The starting design was an 84-residue, four-helix minibinder against a mycothiol-dependent maleylpyruvate isomerase metal-binding domain-containing protein from Bacteria candidate phyla.

Target sequence: MAGHSKSGEARPAVSSSRVVPDFTEGPTRGLRSCGSDHSTREGQMSDKATLLREADEAFAELRRAVEGLTDEEMRRVWLGTWGVREILIHISGWHEAMTPALGRIAKGEAPYPVGTYDDFDAWNARFVQQKTGVKTTDVLAELDASHREFVGAARAVSELHFVPGGAARSPFEGAGPGHYREHAAQIREWRQPPPGR

Starting design: MNEEIKREIYAIIREAIESGGGISASYYFERIKELAEENGDFLREFKEILKKLMKQTDDPGVQGFLFFFQMIVSRLSQLLASRQ

In silico complex, binder last:
Amino acid sequence: MAGHSKSGEARPAVSSSRVVPDFTEGPTRGLRSCGSDHSTREGQMSDKATLLREADEAFAELRRAVEGLTDEEMRRVWLGTWGVREILIHISGWHEAMTPALGRIAKGEAPYPVGTYDDFDAWNARFVQQKTGVKTTDVLAELDASHREFVGAARAVSELHFVPGGAARSPFEGAGPGHYREHAAQIREWRQPPPGR
Amino acid sequence: MNEEIKREIYAIIREAIESGGGISASYYFERIKELAEENGDFLREFKEILKKLMKQTDDPGVQGFLFFFQMIVSRLSQLLASRQ
Repeated sequence: MAGHSKSGEARPAVSSSRVVPDFTEGPTRGLRSCGSDHSTREGQMSDKATLLREADEAFAELRRAVEGLTDEEMRRVWLGTWGVREILIHISGWHEAMTPALGRIAKGEAPYPVGTYDDFDAWNARFVQQKTGVKTTDVLAELDASHREFVGAARAVSELHFVPGGAARSPFEGAGPGHYREHAAQIREWRQPPPGR
Repeated sequence: MNEEIKREIYAIIREAIESGGGISASYYFERIKELAEENGDFLREFKEILKKLMKQTDDPGVQGFLFFFQMIVSRLSQLLASRQ
């Protein structure tokens, strides 16, 4: 496993981070997203095409991770106050939030109105609460549909927004392939027996 | 203390922005998890910084990275709370 596991020496002040953008207000505006270096090499998939493929592949991983779970197993709580059912619900919730955000990015706007998604825990709880009575099979169907809508919205966004520094790149990974892979890994770990190793 | 934690959080965010999204979600998930396990206040401070920055910036790229980190930090909060 590629180690970034440098010992946890907690002296960040030793790093030469003088170039840190000031994220506070005023003339110290934060670092601009760097999207000026745009190129696609011959014979190589574009950054957008790569991310869209990874989203579908990671989504298949997520669906495989939940395959075979009974309704009882999908409802069993093991991740804080959540089980697999709640994990899938909140993924759909963020699909629904990100679909219009991708539209705004396409217009050169910020992905969300300032202050809208400032408390992700509160939004996650709200997504889950709104689906309290929804059947597990409907949760799965809604997840499949919201993934398609999310990817469909991303397909309509110009390649410029997916190259390094592009405004769609990181939030698409965060709500899509990164989101799916991390939860798939968590679900697989939960399904495995305790290690006998 | 508070200021050391904040400095490290800003350094993580800056690194991601400067990489242009070249560093994966999995990498940041594991790195932030380690830091949170070492410092009981780390995730709370991260959430507060993200909340503040999300109210202050209209740069689409920066907002995208803030969204990205909110997804990771929220997942870690859920995970670490479940360890009890």

Binder helix 4 supplied much of the interface, with F67 and M71 against a largely hydrophobic target patch around W94, M98 and F120. On helix 3, K47 and K55 formed salt bridges with target D121 and D118, while the backbone of binder G20, G21 and A25 hydrogen-bonded to target G165, R169 and E173. All structures and outcomes described here are a model's predictions, plausible but untested by experiment.

## Mutant 1: F29→Y + G61→V

Binder F29 lay against target E182, and G61 only grazed target S33 and A167. Computed binding went up sharply, and this mutant became the running best. Y29 kept the E182 contact, V61 settled against A167, and the binder shifted, bringing F67 to target A175 and F68 to target E173. Replacing glycine may have steadied helix 4 and added packing, though neither edit was tested alone.

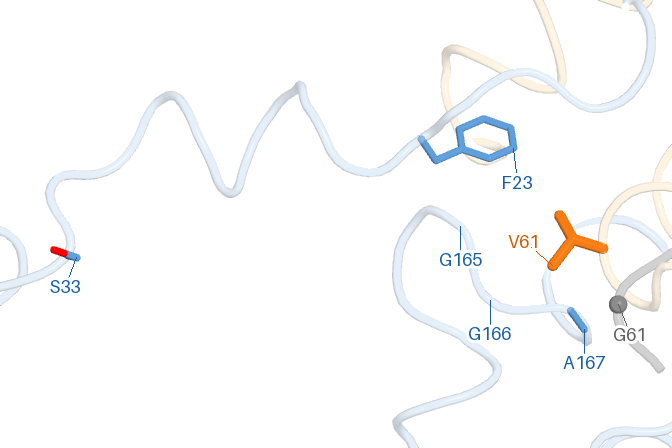
G61→V, with the old residue in gray, the new in orange, and target residues including S33, G165 and A167 in blue. Throughout, dashed lines are the polar contacts of just the one model drawn; a bond that most other predictions lack is treated as absent in the text.

## Mutant 2: Q56→K + V61→E

Binder Q56 had no lasting target contact, while V61 rested on target A167. The pair left computed binding about level and was not kept. K56 reached target P27 and E61 met target G165, suggesting that position 61 did not strictly need a hydrophobic side chain.

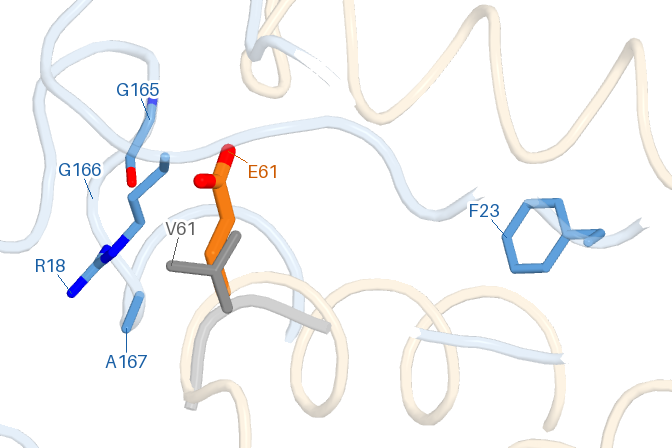
V61→E beside target G165, G166 and A167.

## Mutant 3: D59→L + M71→W

Binder D59, in a loop, brushed target V20, and M71 nestled among target W94, F120, G174 and H179. Computed binding went down steeply, so the running best stood. L59 found no steady partner, while W71 kept methionine's neighbors and added target A175. The binder moved, losing the backbone hydrogen bonds from G20, G21 and A25. The rigid indole was probably too bulky for this site, although the loop edit may have contributed.

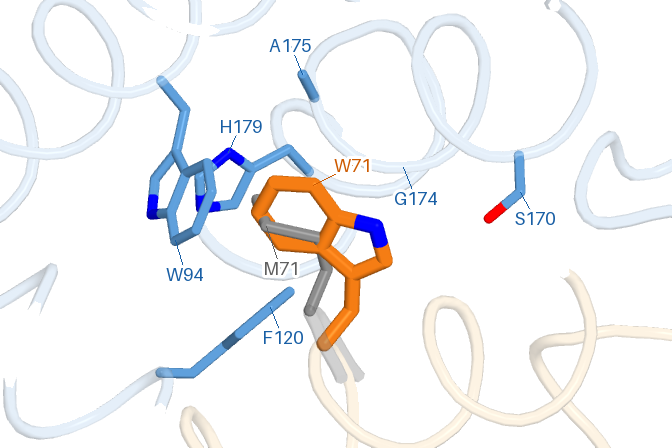
M71→W among target W94, F120, G174, A175 and H179.

## Mutant 4: Y10→R + L79→V

In the running best, Y10 on helix 1 had no stable contact, and binder L79 on helix 4 leaned on the target's own L79. Computed binding hardly moved, and neither edit was retained. R10 lay against target F23, while the shorter V79 only skimmed target L79 and Q186. A small gain may have offset a small loss.

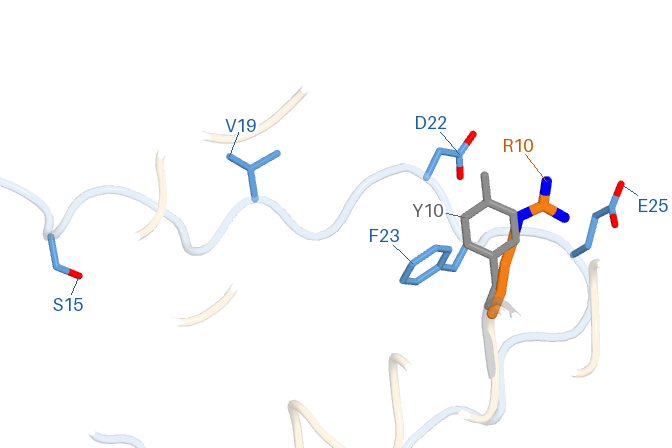
Y10→R near target V19, D22, F23 and E25.

## Mutant 5: R75→T

Binder R75, on helix 4, pressed against target E182 and H183. With threonine there, computed binding went up, and the edit joined the running best. T75 kept the H183 contact, and the binder resettled with M71 reaching target A175, S74 reaching target F120 and E18 reaching target P27. Arginine had formed no salt bridge with E182, so a compact residue may have sacrificed little while letting the helix seat better.

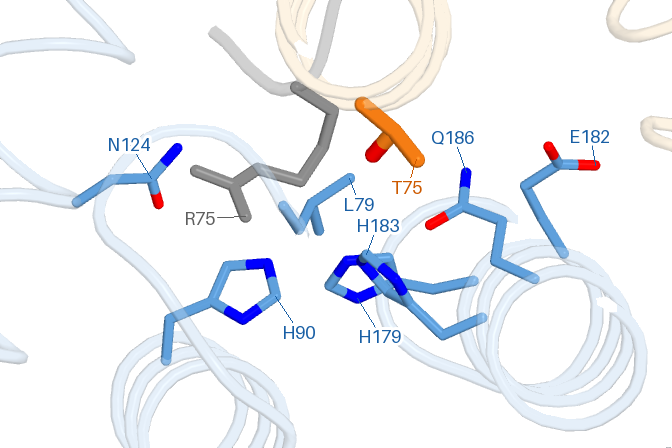
R75→T beside target H179, E182, H183 and Q186.

## Mutant 6: Q78→I

Late in helix 4, binder Q78 touched target L79 and W82. Computed binding stayed about the same, and glutamine was retained. Isoleucine met the same residues despite a shift of the binder, so extra hydrophobicity seemed to offer little here.

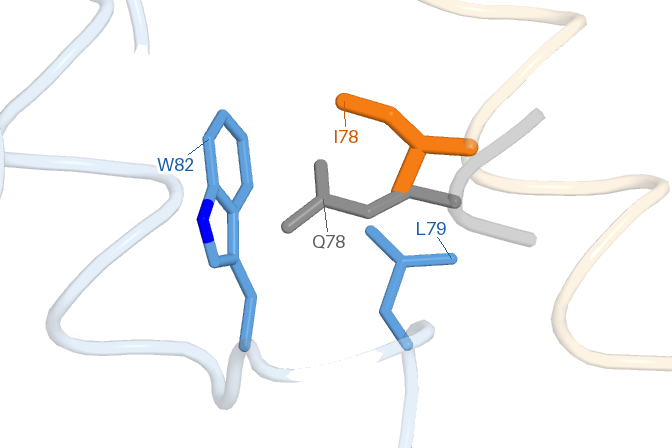
Q78→I beside target L79 and W82.

## Mutant 7: A25→S + M54→R

Binder A25 sat against target E173 and hydrogen-bonded to it through the backbone. M54, on helix 3, lay on target Y117 and D118 and shared a backbone hydrogen bond with target G115. Computed binding went down, and the pair was dropped.

S25 replaced the backbone bond to E173 with a side-chain one. R54 gave up Y117 and G115 for a salt bridge and hydrogen bond with D118, while binder K51 lost its packing against target D118 and D119. Serine may have disturbed the close fit at E173, but this mutant could not separate the edits.

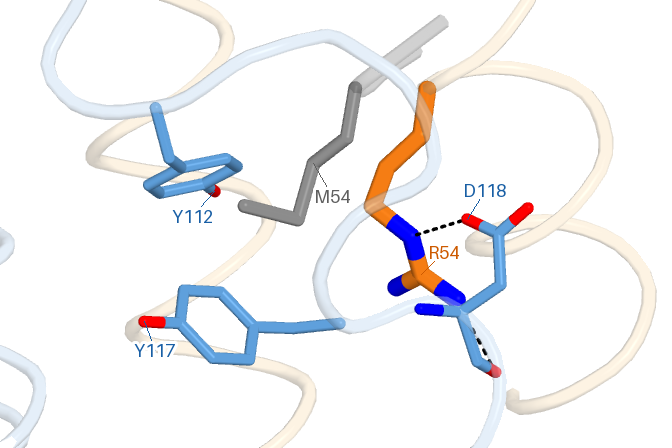
M54→R near target Y112, Y117 and D118.

## Mutant 8: F65→T

Binder F65, on helix 4, rested against target S170. The swap made no real difference to computed binding and was not kept. T65 scarcely reached S170, which suggested that the ring's contact had been worth little.

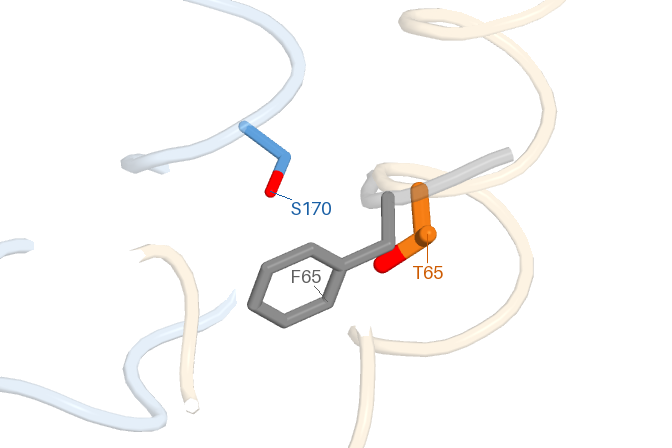
F65→T beside target S170.

## Mutant 9: S19→F

At the end of helix 1, binder S19 made only glancing contact with target L31. Computed binding held steady, leaving the running best unchanged. F19 merely brushed target P164, apparently finding nowhere to bury its ring.

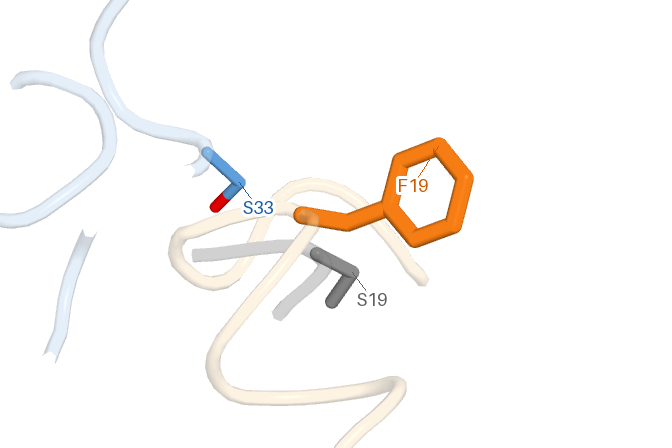
S19→F shown with target S33.

## Mutant 10: K47→Y + T57→I

Binder K47 formed a salt bridge with target D121, and loop residue T57 grazed target V114. Computed binding was essentially unchanged, and both edits were set aside. Y47 lay against target F120 and D121, hydrogen-bonding to their backbone and to target D119, which may have made up for the lost charge pair. I57 made only faint contacts.

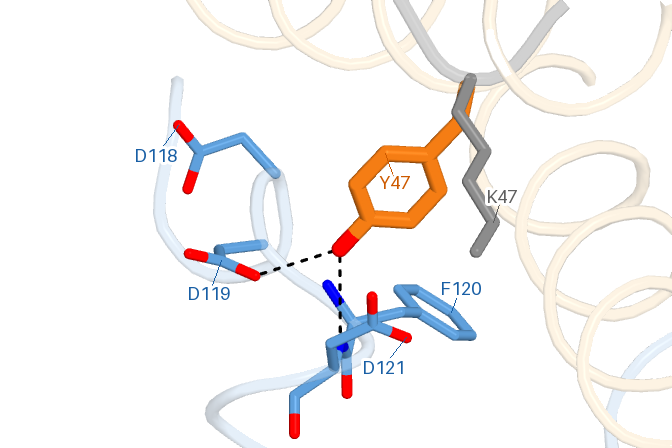
K47→Y beside target D118, D119, F120 and D121.

## Mutant 11: S19→W

Binder S19, just within reach of target L31, was this time replaced by tryptophan. Computed binding remained about where it was, so serine stayed. W19 had no consistent target contact. Like the phenylalanine result, this pointed to a position outside the useful interface.

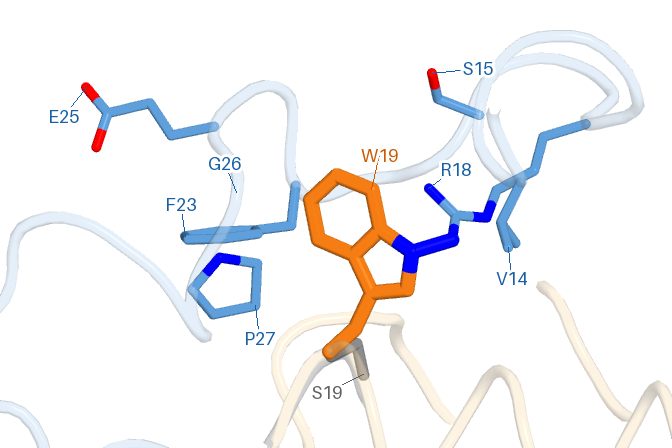
S19→W, with the old binder overlaid on the new pose, near target R18, F23 and P27.

## Mutant 12: F67→I + F68→V

In the middle of helix 4, binder F67 fitted among target W94, M98, F120, P171 and A175, and F68 covered target S170 and E173. These edits sent computed binding down and were discarded. I67 kept M98 but otherwise moved to target Y112 and Y117, V68 retained only S170, and the binder shifted. The smaller, β-branched side chains probably could not fill the space the rings had occupied, though each edit's share was unresolved.

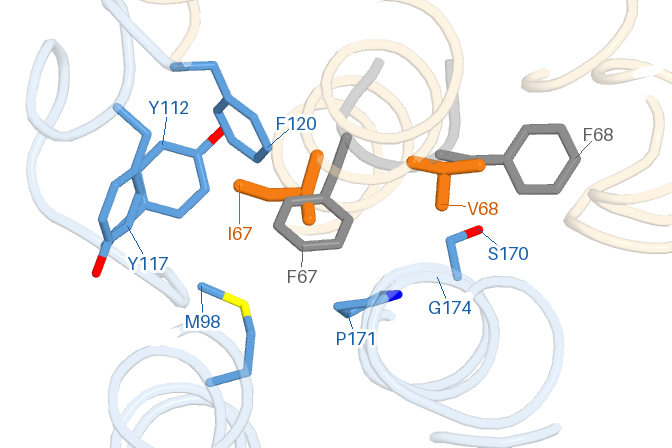
F67→I + F68→V among target M98, Y112, Y117, F120 and S170.

## Mutant 13: L79→F

Binder L79 lay against target L79 and Q186. No clear change in computed binding followed, and leucine was kept. F79 touched the same partners as the binder adjusted its position. Taken with the earlier valine, this suggested a site tolerant of different hydrophobic sizes.

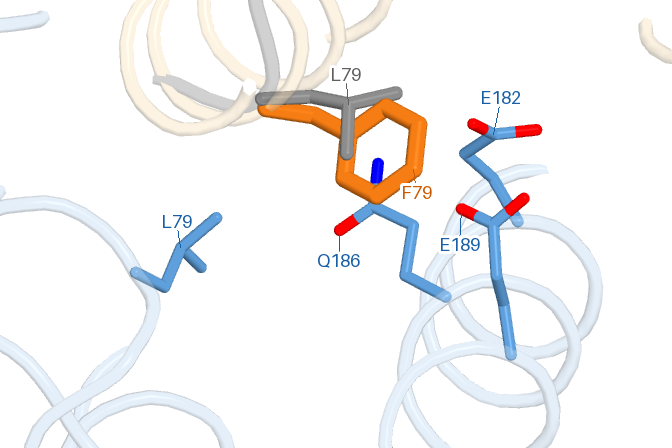
Binder L79→F near target L79, E182, Q186 and E189.

## Mutant 14: G20→M

In the loop after helix 1, binder G20 shared a backbone hydrogen bond with target G165. Computed binding came out much the same, and the edit was not carried forward. M20 preserved that bond and added packing against target P164 and G165. The backbone interaction evidently did not require glycine.

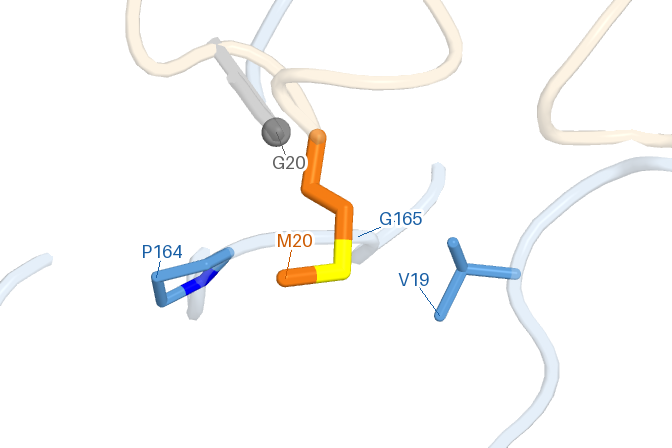
G20→M beside target V19, P164 and G165.

## Mutant 15: A25→I + D58→M

Binder A25, on helix 2, sat close against target E173, and loop residue D58 skimmed target V114. Computed binding went down with this pair, and the running best stood. I25 kept the backbone bond to E173 and reached target G178, while M58 rested on V114. Despite these additions, the binder shifted and its F68 lost contact with E173. Both mutants that enlarged A25 fared worse, hinting at limited room there, although each carried a second edit.

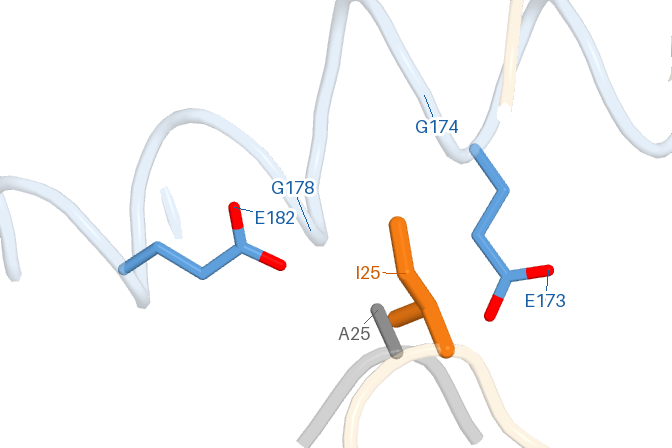
A25→I beside target E173, G174, G178 and E182.

## Mutant 16: M54→R + F65→I

Binder M54 contacted target G115, Y117 and D118, and F65 touched target S170. Computed binding stayed roughly level, and neither edit was adopted. R54 again formed a salt bridge with D118, and I65 kept the S170 contact. Binder K51 lost its salt bridge to target D119, while K33 gained one to target E182. Since R54 was tolerated here, A25→S became the likelier cause of the drop in mutant 7.

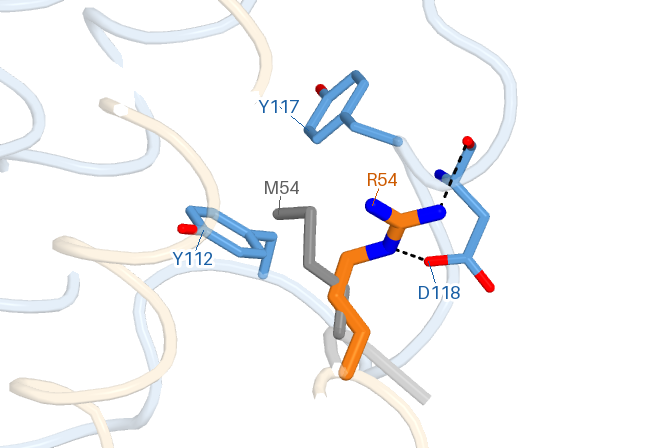
M54→R shown with target Y112, Y117 and D118.

## Mutant 17: E18→K

Binder E18, on helix 1, lay against target P27 and L31. Reversing its charge left computed binding practically unmoved, and glutamate remained. K18 had no lasting target contact, implying that the original contacts contributed little.

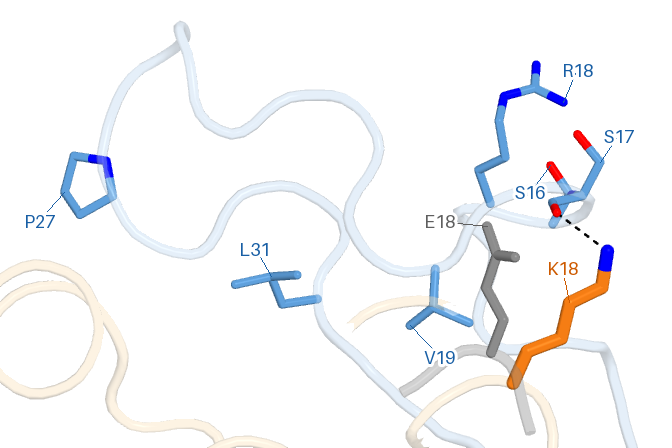
E18→K near target R18, P27 and L31.

## The best design and what the target wants

The best design overall was mutant 5, carrying F29→Y + G61→V + R75→T. Its computed binding was far above that of the start, and its interface was predicted with confidence.

Final design: MNEEIKREIYAIIREAIESGGGISASYYYERIKELAEENGDFLREFKEILKKLMKQTDDPVVQGFLFFFQMIVSTLSQLLASRQ

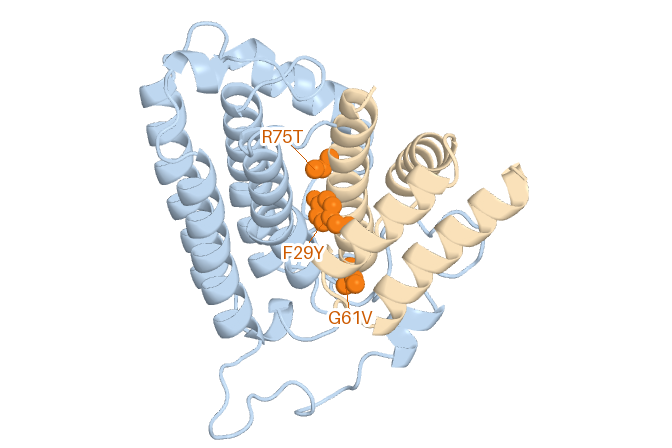
The whole final complex, with the target in pale blue, the binder in pale orange, and the side chains from F29→Y + G61→V + R75→T as orange spheres.

The predictions favored an interface built on binder helix 4, with aromatic F67 and flexible M71 against the target patch around W94 and F120, and F68 over target S170 and E173. They preferred compact threonine to arginine at binder position 75, facing target H183. Y29 and V61 were favored as a pair, though a mutant with glutamate at 61 did about as well.

Around this core, the favored design kept a small alanine at binder position 25 against target E173, backbone hydrogen bonds from the preceding loop to target G165 and R169, and helix 3 side chains able to form salt bridges or hydrogen bonds with target D118, D119 and D121. Binder positions 18, 19, 20, 65, 78 and 79 accepted the substitutions tried without predicted gain. The changes to avoid, all inferred from paired edits, were a bulky ring at 71, smaller branched residues at 67 and 68 together, and side chains larger than alanine at 25.